# Reshaping a nanobody against ThiS

The target is the sulfur carrier protein ThiS from Veillonella: MDLIVNGEPKHVVGKQLHLVLDELGYSGKHFVVELNGEILSKEAYTTTKLTAADRLEIVSFVGGG

The starting nanobody, numbered sequentially along its chain: QWQLVESGGGLVQAGGSLRLSCTASGFTFSGHRMAWYRQTAGNEREWVAFINKRGSTIYAKSVKGRFTISRDNAKNTVYLQMNSLKPEDTAVYYCATIRVIGYNENEWHWGQGTPVTVSS

Here is the predicted structure of the unmutated complex.
Amino acid sequence: MDLIVNGEPKHVVGKQLHLVLDELGYSGKHFVVELNGEILSKEAYTTTKLTAADRLEIVSFVGGG
Amino acid sequence: QWQLVESGGGLVQAGGSLRLSCTASGFTFSGHRMAWYRQTAGNEREWVAFINKRGSTIYAKSVKGRFTISRDNAKNTVYLQMNSLKPEDTAVYYCATIRVIGYNENEWHWGQGTPVTVSS
Repeated sequence: MDLIVNGEPKHVVGKQLHLVLDELGYSGKHFVVELNGEILSKEAYTTTKLTAADRLEIVSFVGGG
Repeated sequence: QWQLVESGGGLVQAGGSLRLSCTASGFTFSGHRMAWYRQTAGNEREWVAFINKRGSTIYAKSVKGRFTISRDNAKNTVYLQMNSLKPEDTAVYYCATIRVIGYNENEWHWGQGTPVTVSS
């Protein structure tokens, strides 16, 4: 399915957010995920299903906590 | 140009509260994501709290339930309300703005910091 990631079209195979984050290369990094303008907690990553044309904004940050 | 100025830091006893402010100028504040970080000497800056353009928030585990980030777009100001303070919260607190500029790239601008000391 096709998503918008940080303003760019991306094709992904996964449908669950955590799998899509891994597919996009965010595994093992510190970041904030916004789905259609809403920040999601890390607990929601395994239960959130994505649909075509969903907008992900992924903000990487330093100094993880 | 772009300017972030933190205020409200100081000395407080453990269990006390402080409210930090960060006033922005030189950019369209309402269009920017804002964050608070903190730093102790000899260590990397540690993320504390994040607020997006729509007011949605997320917190570091160490401060969740004790700290609240908020914003007032009319005043170009982001706040950090710090409650139930612990000596471990002692740090210089930095306000930051983040702009996503590419797939895996962010642009960061930082304030000068406001020191917070929590005595036991």

The structures and binding effects described here, however plausible, are computed predictions rather than measurements.

## Step 1

Q: In the binder's CDR3, V100 rests against target N6, and W108 against target F61. What do V100I and W108Y do?

A: They are expected to enhance affinity, and this variant becomes the incumbent, the design that further mutations build on. The longer I100 also reaches target E57 and V59. Y108 hydrogen-bonds to the target's S60 backbone and touches V62, while binder framework residues Y37, E44 and R45 engage the target's tail, V62 to G64. The smaller ring may let that tail settle, though neither mutation is tested alone.

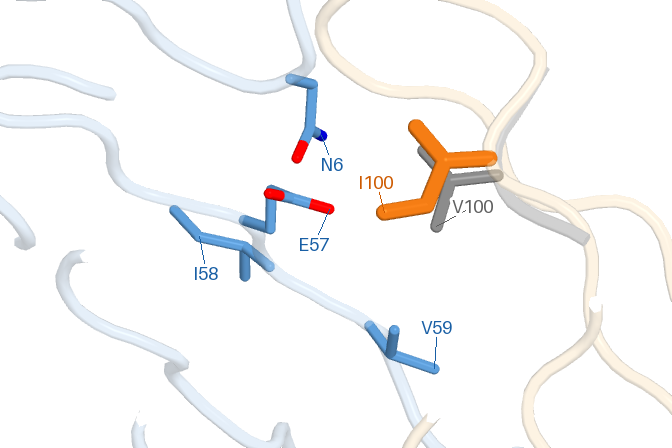
V100I beside target N6, E57 and V59, with the old side chain gray, the new one orange and target residues blue. Each close-up shows one of several predicted models, with close polar atoms joined by dashes; the description keeps to bonds found in a majority of the models.

## Step 2

Q: Binder R33 in CDR1 forms salt bridges with target E34 and E57, N52 in CDR2 contacts target E34, G37 and I39, and G102 in CDR3 grazes target N6 and E8. What follows from R33T, N52R and G102E?

A: Predicted binding is far weaker, and the incumbent stays. No reliable pose emerges, so the loss of the salt bridges is only a plausible cause.

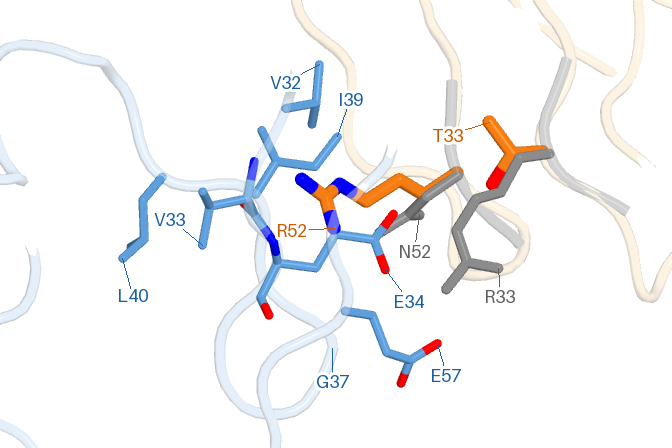
N52R and R33T, laid onto the earlier pose, near target E34, I39 and E57.

## Step 3

Q: Binder Y108 contacts target S60 and V62. How does Y108A fare?

A: It is expected to reduce affinity and is dropped. Alanine makes no lasting contact, and binder Y37 and E44 lose their hold on target V62 and G63. The tyrosine apparently supports these neighboring contacts as well as its own.

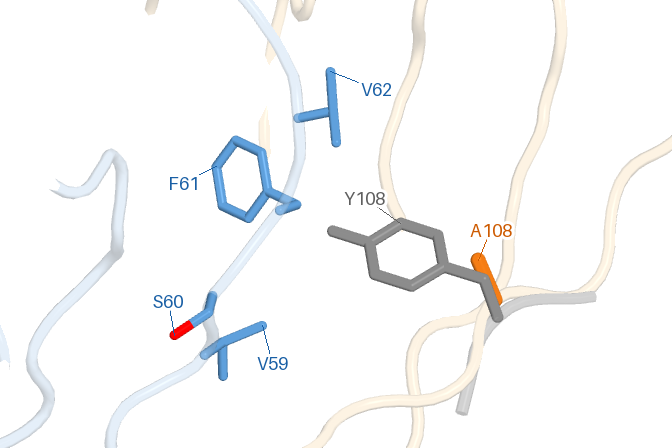
Y108A beside target S60, F61 and V62.

## Step 4

Q: Binder I58 in CDR2 touches target V32 and I39, while Y103 in CDR3 lies against target V5, K10 and L24. What about I58A with Y103V?

A: Predicted binding is weaker, so the pair is set aside. A58 keeps only target I39, V103 shifts to target Y26, and binder Y37 and N106 lose contacts. Shrinking both side chains may loosen the fit in this setting.

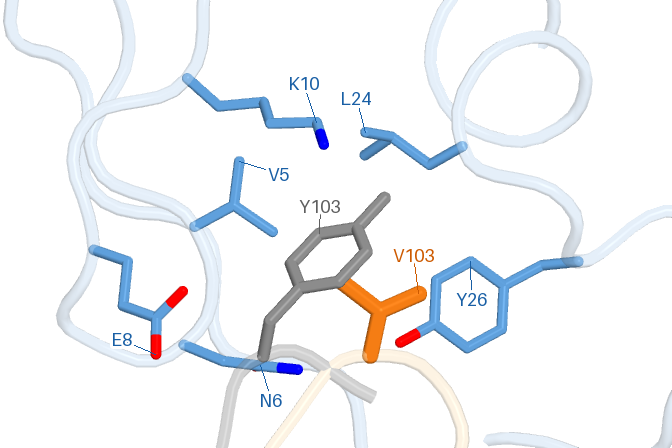
Y103V near target V5, K10 and Y26.

## Step 5

Q: Binder N52 touches target E34 and I39, its CDR2 neighbor R54 meets target N36 and G37, and Y103 covers target V5, K10 and L24. What comes of N52Y, R54S and Y103W?

A: The trio is expected to reduce affinity sharply and is discarded. The binder cannot be placed with confidence; crowding at position 52 is one possibility, but no contacts confirm it.

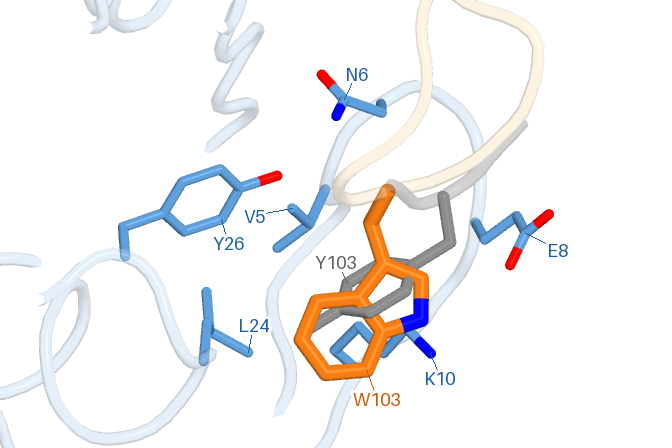
Y103W with target V5, K10 and L24.

## Step 6

Q: Besides its packing, binder Y103 hydrogen-bonds to target N6, E8 and L24. What does Y103L do?

A: Predicted binding is about the same, and the incumbent remains. Leucine loses those bonds but still touches target V5 and K10, suggesting that nonpolar packing suffices here.

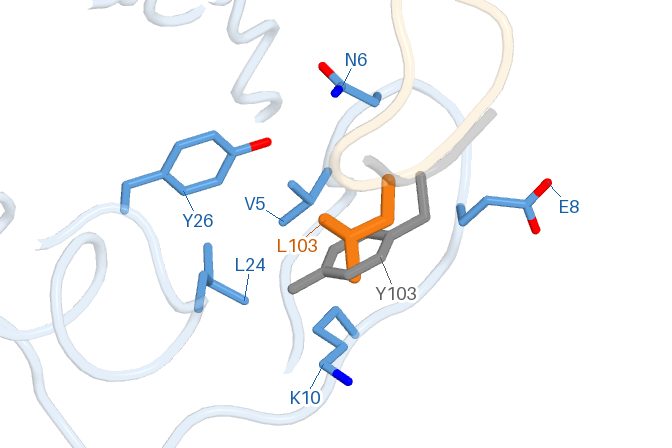
Y103L among target V5, N6, E8 and K10.

## Step 7

Q: What if Y103V alone replaces the binder ring lying against target V5, K10 and L24?

A: Expected affinity hardly moves, so tyrosine stays. Valine keeps target V5, while binder N104 picks up target L24, Y26 and K29, perhaps compensating. This points to I58A, or the combination, as the trouble in step 4.

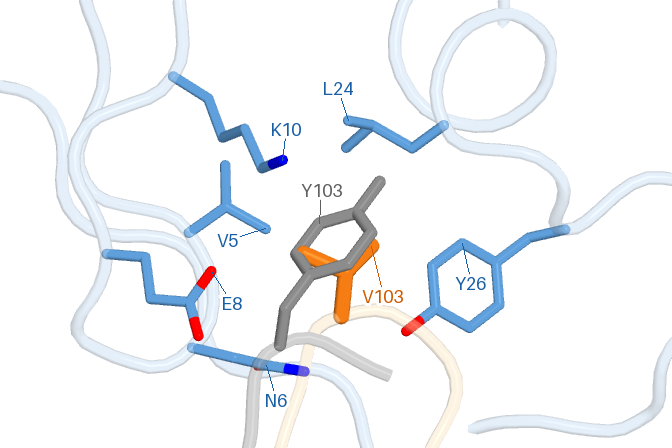
Y103V beside target V5, L24 and Y26.

## Step 8

Q: Binder S56 in CDR2 touches target I39. What is the effect of S56Q?

A: Predicted binding is stronger, and Q56 joins the incumbent. It lies against target E38 and I39, hydrogen-bonding to the former and to the latter's backbone, while binder W47 gains target H30. Glutamine's length probably brings its amide within reach of both partners.

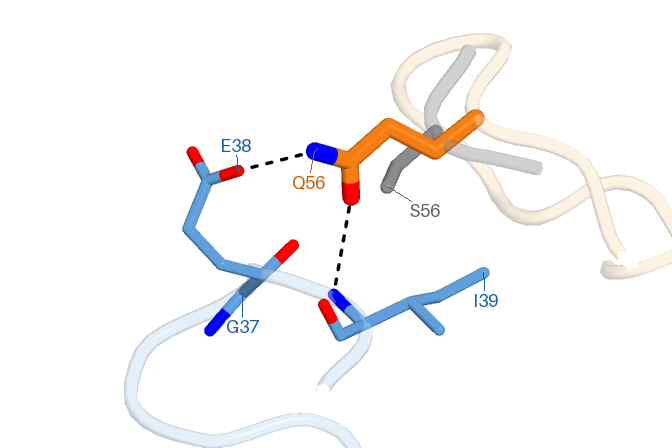
S56Q beside target G37, E38 and I39.

## Step 9

Q: Binder R54 contacts target N36 and G37 and now pairs with target E38, while Y108 meets target S60 and V62. How do R54S and Y108V fare?

A: They are expected to reduce affinity, and neither is kept. Serine only brushes target G37, valine finds no stable partner, and framework contacts with the target's tail fall away as with Y108A. Either mutation could contribute.

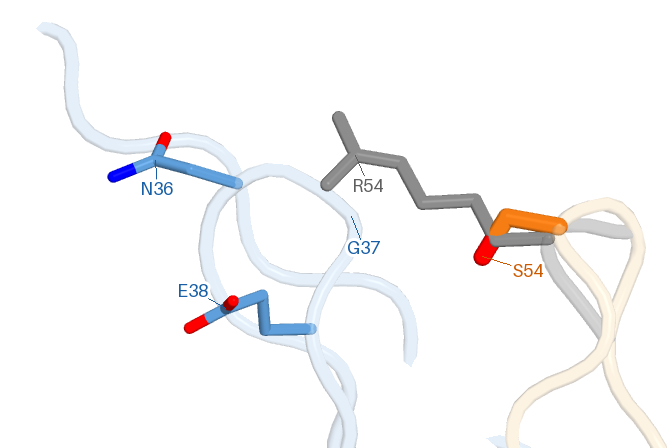
R54S near target N36, G37 and E38.

## Step 10

Q: Binder I100 sits against target N6, V59 and the acidic E57. What does I100R bring?

A: Predicted binding is much weaker, so isoleucine stays. Arginine does form a salt bridge with target E57 and a hydrogen bond to the target's N6 backbone. However, both it and binder F50 lose target V59, and binder E44 and W47 lose contacts too. The charge pair probably cannot repay the disturbed packing and the cost of stripping water from arginine.

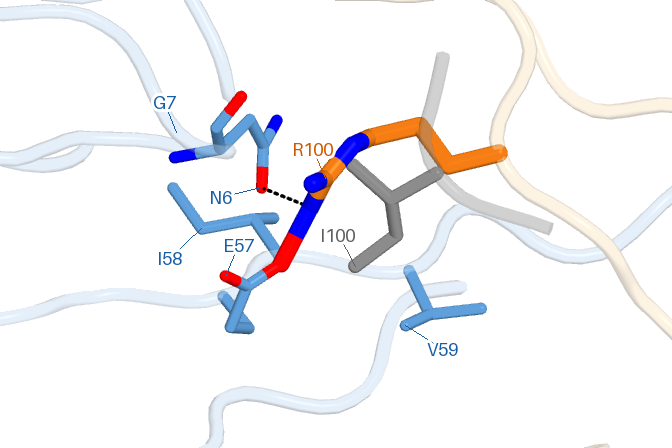
I100R among target N6, E57 and V59.

## Step 11

Q: Binder N52 touches target E34 and I39, R54 spans target N36 to E38, and Y108 meets target S60 and V62. What happens with N52K, R54Q and Y108F?

A: Expected affinity falls steeply, leaving the incumbent in place. With no trustworthy pose, the new charge at 52, the lost charge at 54 and the missing hydroxyl at 108 all remain suspects.

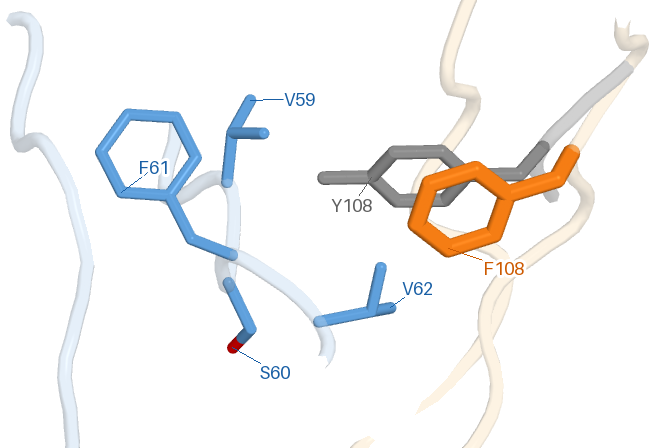
Y108F, laid onto the earlier pose, beside target S60 and V62.

## Step 12

Q: Binder Q56 hydrogen-bonds to target E38 and I39, N106 in CDR3 to the target backbone at I58 and S60, and Y108 to target S60. What about Q56H, N106Y and Y108I?

A: Predicted binding is weaker, and all three are dropped. Y106 adds packing along target I58 to S60, but H56 makes no hydrogen bonds and I108 scarcely reaches target V62. Framework contacts with the tail slip again, and these losses seem to outweigh the gains.

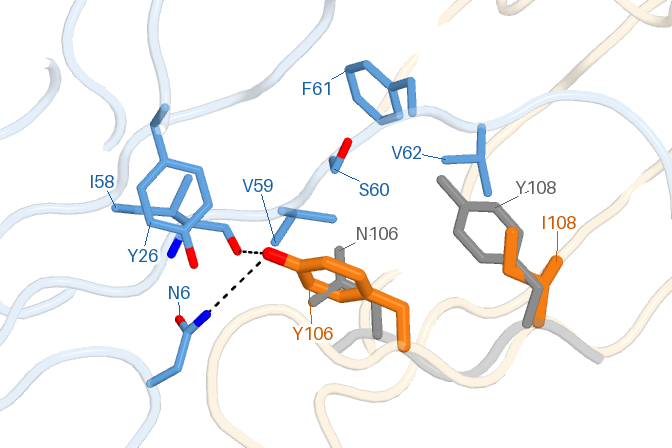
N106Y and Y108I along target I58 to V62.

## Step 13

Q: Binder Y103 still rests on target V5, K10 and L24. How does Y103V behave with Q56 present?

A: Predicted binding is essentially unchanged, and the incumbent holds. Valine touches target V5 and K10, while binder N104 rearranges against target L24 and Y26, again apparently making up for the ring.

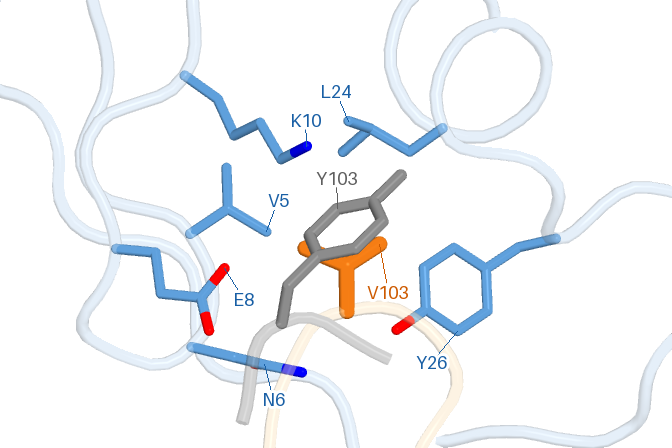
Y103V with target V5, K10, L24 and Y26.

## Step 14

Q: Binder F50 in CDR2 covers target V32, I39, V59 and F61, R54 pairs with target E38, and N106 bonds to the target's backbone. What results from F50I, R54H and N106W?

A: The set is expected to reduce affinity and is not adopted. W106 packs broadly, reaching target Y26 and F31, but I50 keeps only target F61, H54 lacks the salt bridge, and contacts with target V62 and G63 are lost. Uncovering the hydrophobic patch may be part of the cost.

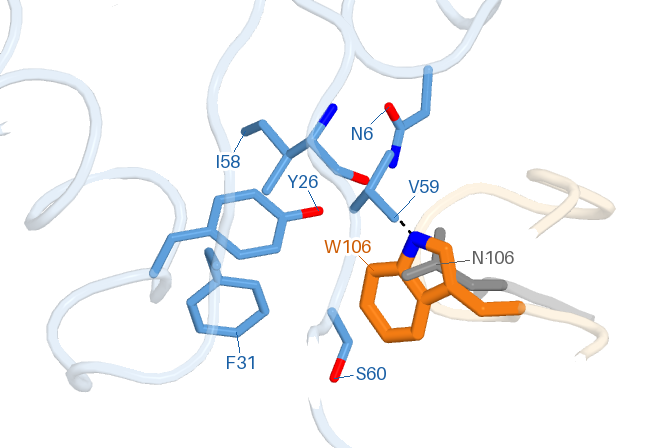
N106W among target Y26, F31 and I58 to S60.

## Step 15

Q: Binder R54 and Q56 both engage target E38, and Y108 contacts target S60 and V62. What do R54E, Q56L and Y108E do?

A: Predicted binding is far weaker, and the incumbent stands. No dependable pose is found. Repulsion from target E38 and a charge beside the nonpolar target V62 are reasonable guesses.

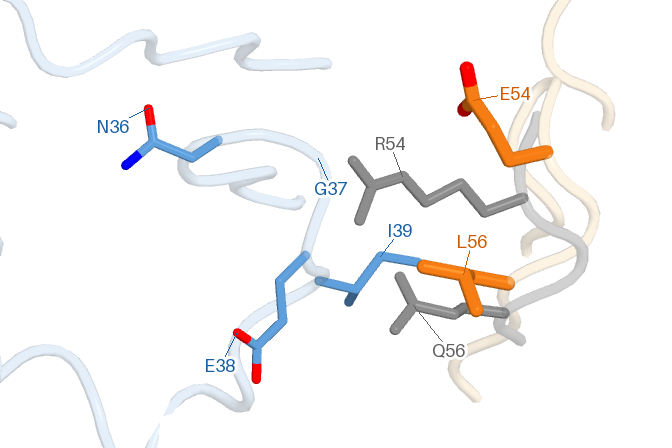
Q56L and R54E near target N36 to I39.

## Step 16

Q: Binder M34 in CDR1 and K53 in CDR2 have no steady target partners, whereas Y103 touches target V5, K10 and L24. What comes of M34E, K53L and Y103V?

A: Together they are expected to enhance affinity, and all enter the incumbent. V103 and binder N104 behave as in step 13, while binder E34 and L53 make no lasting contact. Since Y103V alone is neutral, the other mutations probably contribute, but the contacts do not explain how.

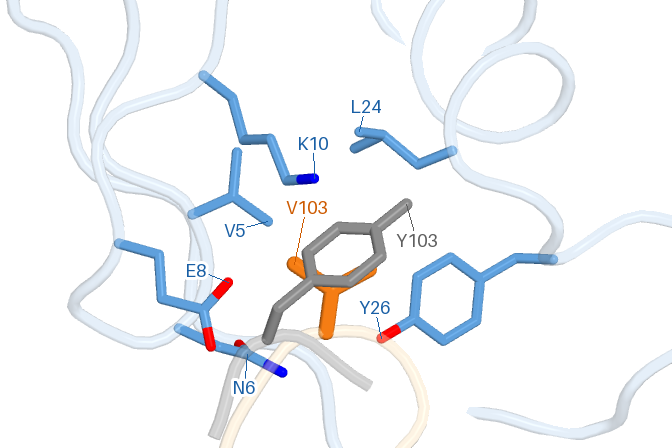
Y103V beside target V5, K10 and Y26.

## Step 17

Q: Binder G31 in CDR1 has no stable contact, binder I58 touches target V32 and I39, and N106 contacts target I58, V59 and S60. How do G31D, I58A and N106L fare?

A: Predicted binding is stronger, and all three are kept. L106 rests on target V59 and S60 without the former hydrogen bonds, A58 grazes target V32, and D31 finds no partner. Binder R33 loses its salt bridge to target E57, and R54 its bond to target N36. Leucine's nonpolar packing may help, but the contacts leave the gain largely unexplained.

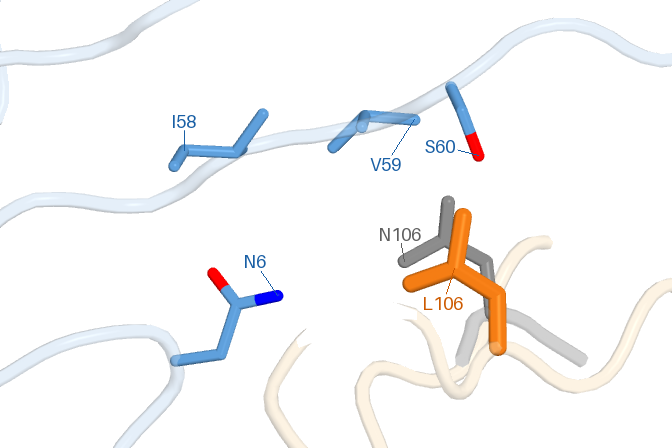
N106L beside target I58, V59 and S60.

## What ThiS wants from a binder

The best design overall carries G31D, M34E, K53L, S56Q, I58A, V100I, Y103V, N106L and W108Y, and its predicted binding is far stronger than the starting nanobody's.

Its sequence: QWQLVESGGGLVQAGGSLRLSCTASGFTFSDHREAWYRQTAGNEREWVAFINLRGQTAYAKSVKGRFTISRDNAKNTVYLQMNSLKPEDTAVYYCATIRIIGVNELEYHWGQGTPVTVSS

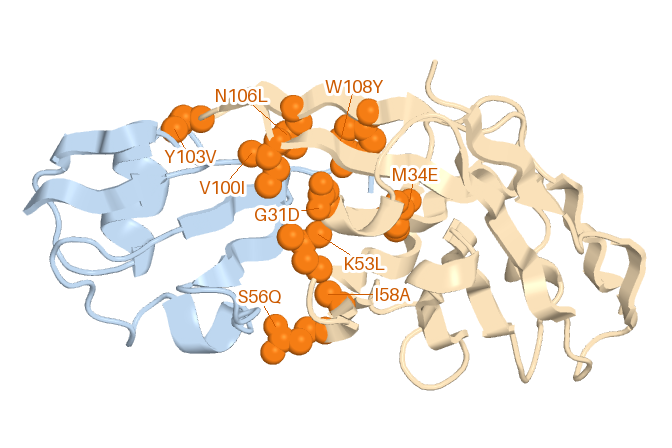
The final complex, with the target pale blue, the binder pale orange and the mutated side chains as orange spheres.

The predictions favor nonpolar cover for target V59, supplied by binder F50, I98, I100 and L106. They also favor tyrosine at binder 108, which bonds to the target's S60 backbone and seems to help the framework hold the target's tail. Along target E34 to I39, glutamine at binder 56 has the clearest support. Binder R33, N52 and R54 look worth keeping there, although they are only ever changed alongside other positions. Binder 103 is tolerant, accepting tyrosine, leucine or valine against target V5.

The predictions disfavor arginine at binder 100, despite its salt bridge, and alanine at 108. Less certainly, they argue against shrinking binder F50, enlarging N52 or removing the positive charges that face the target's glutamates.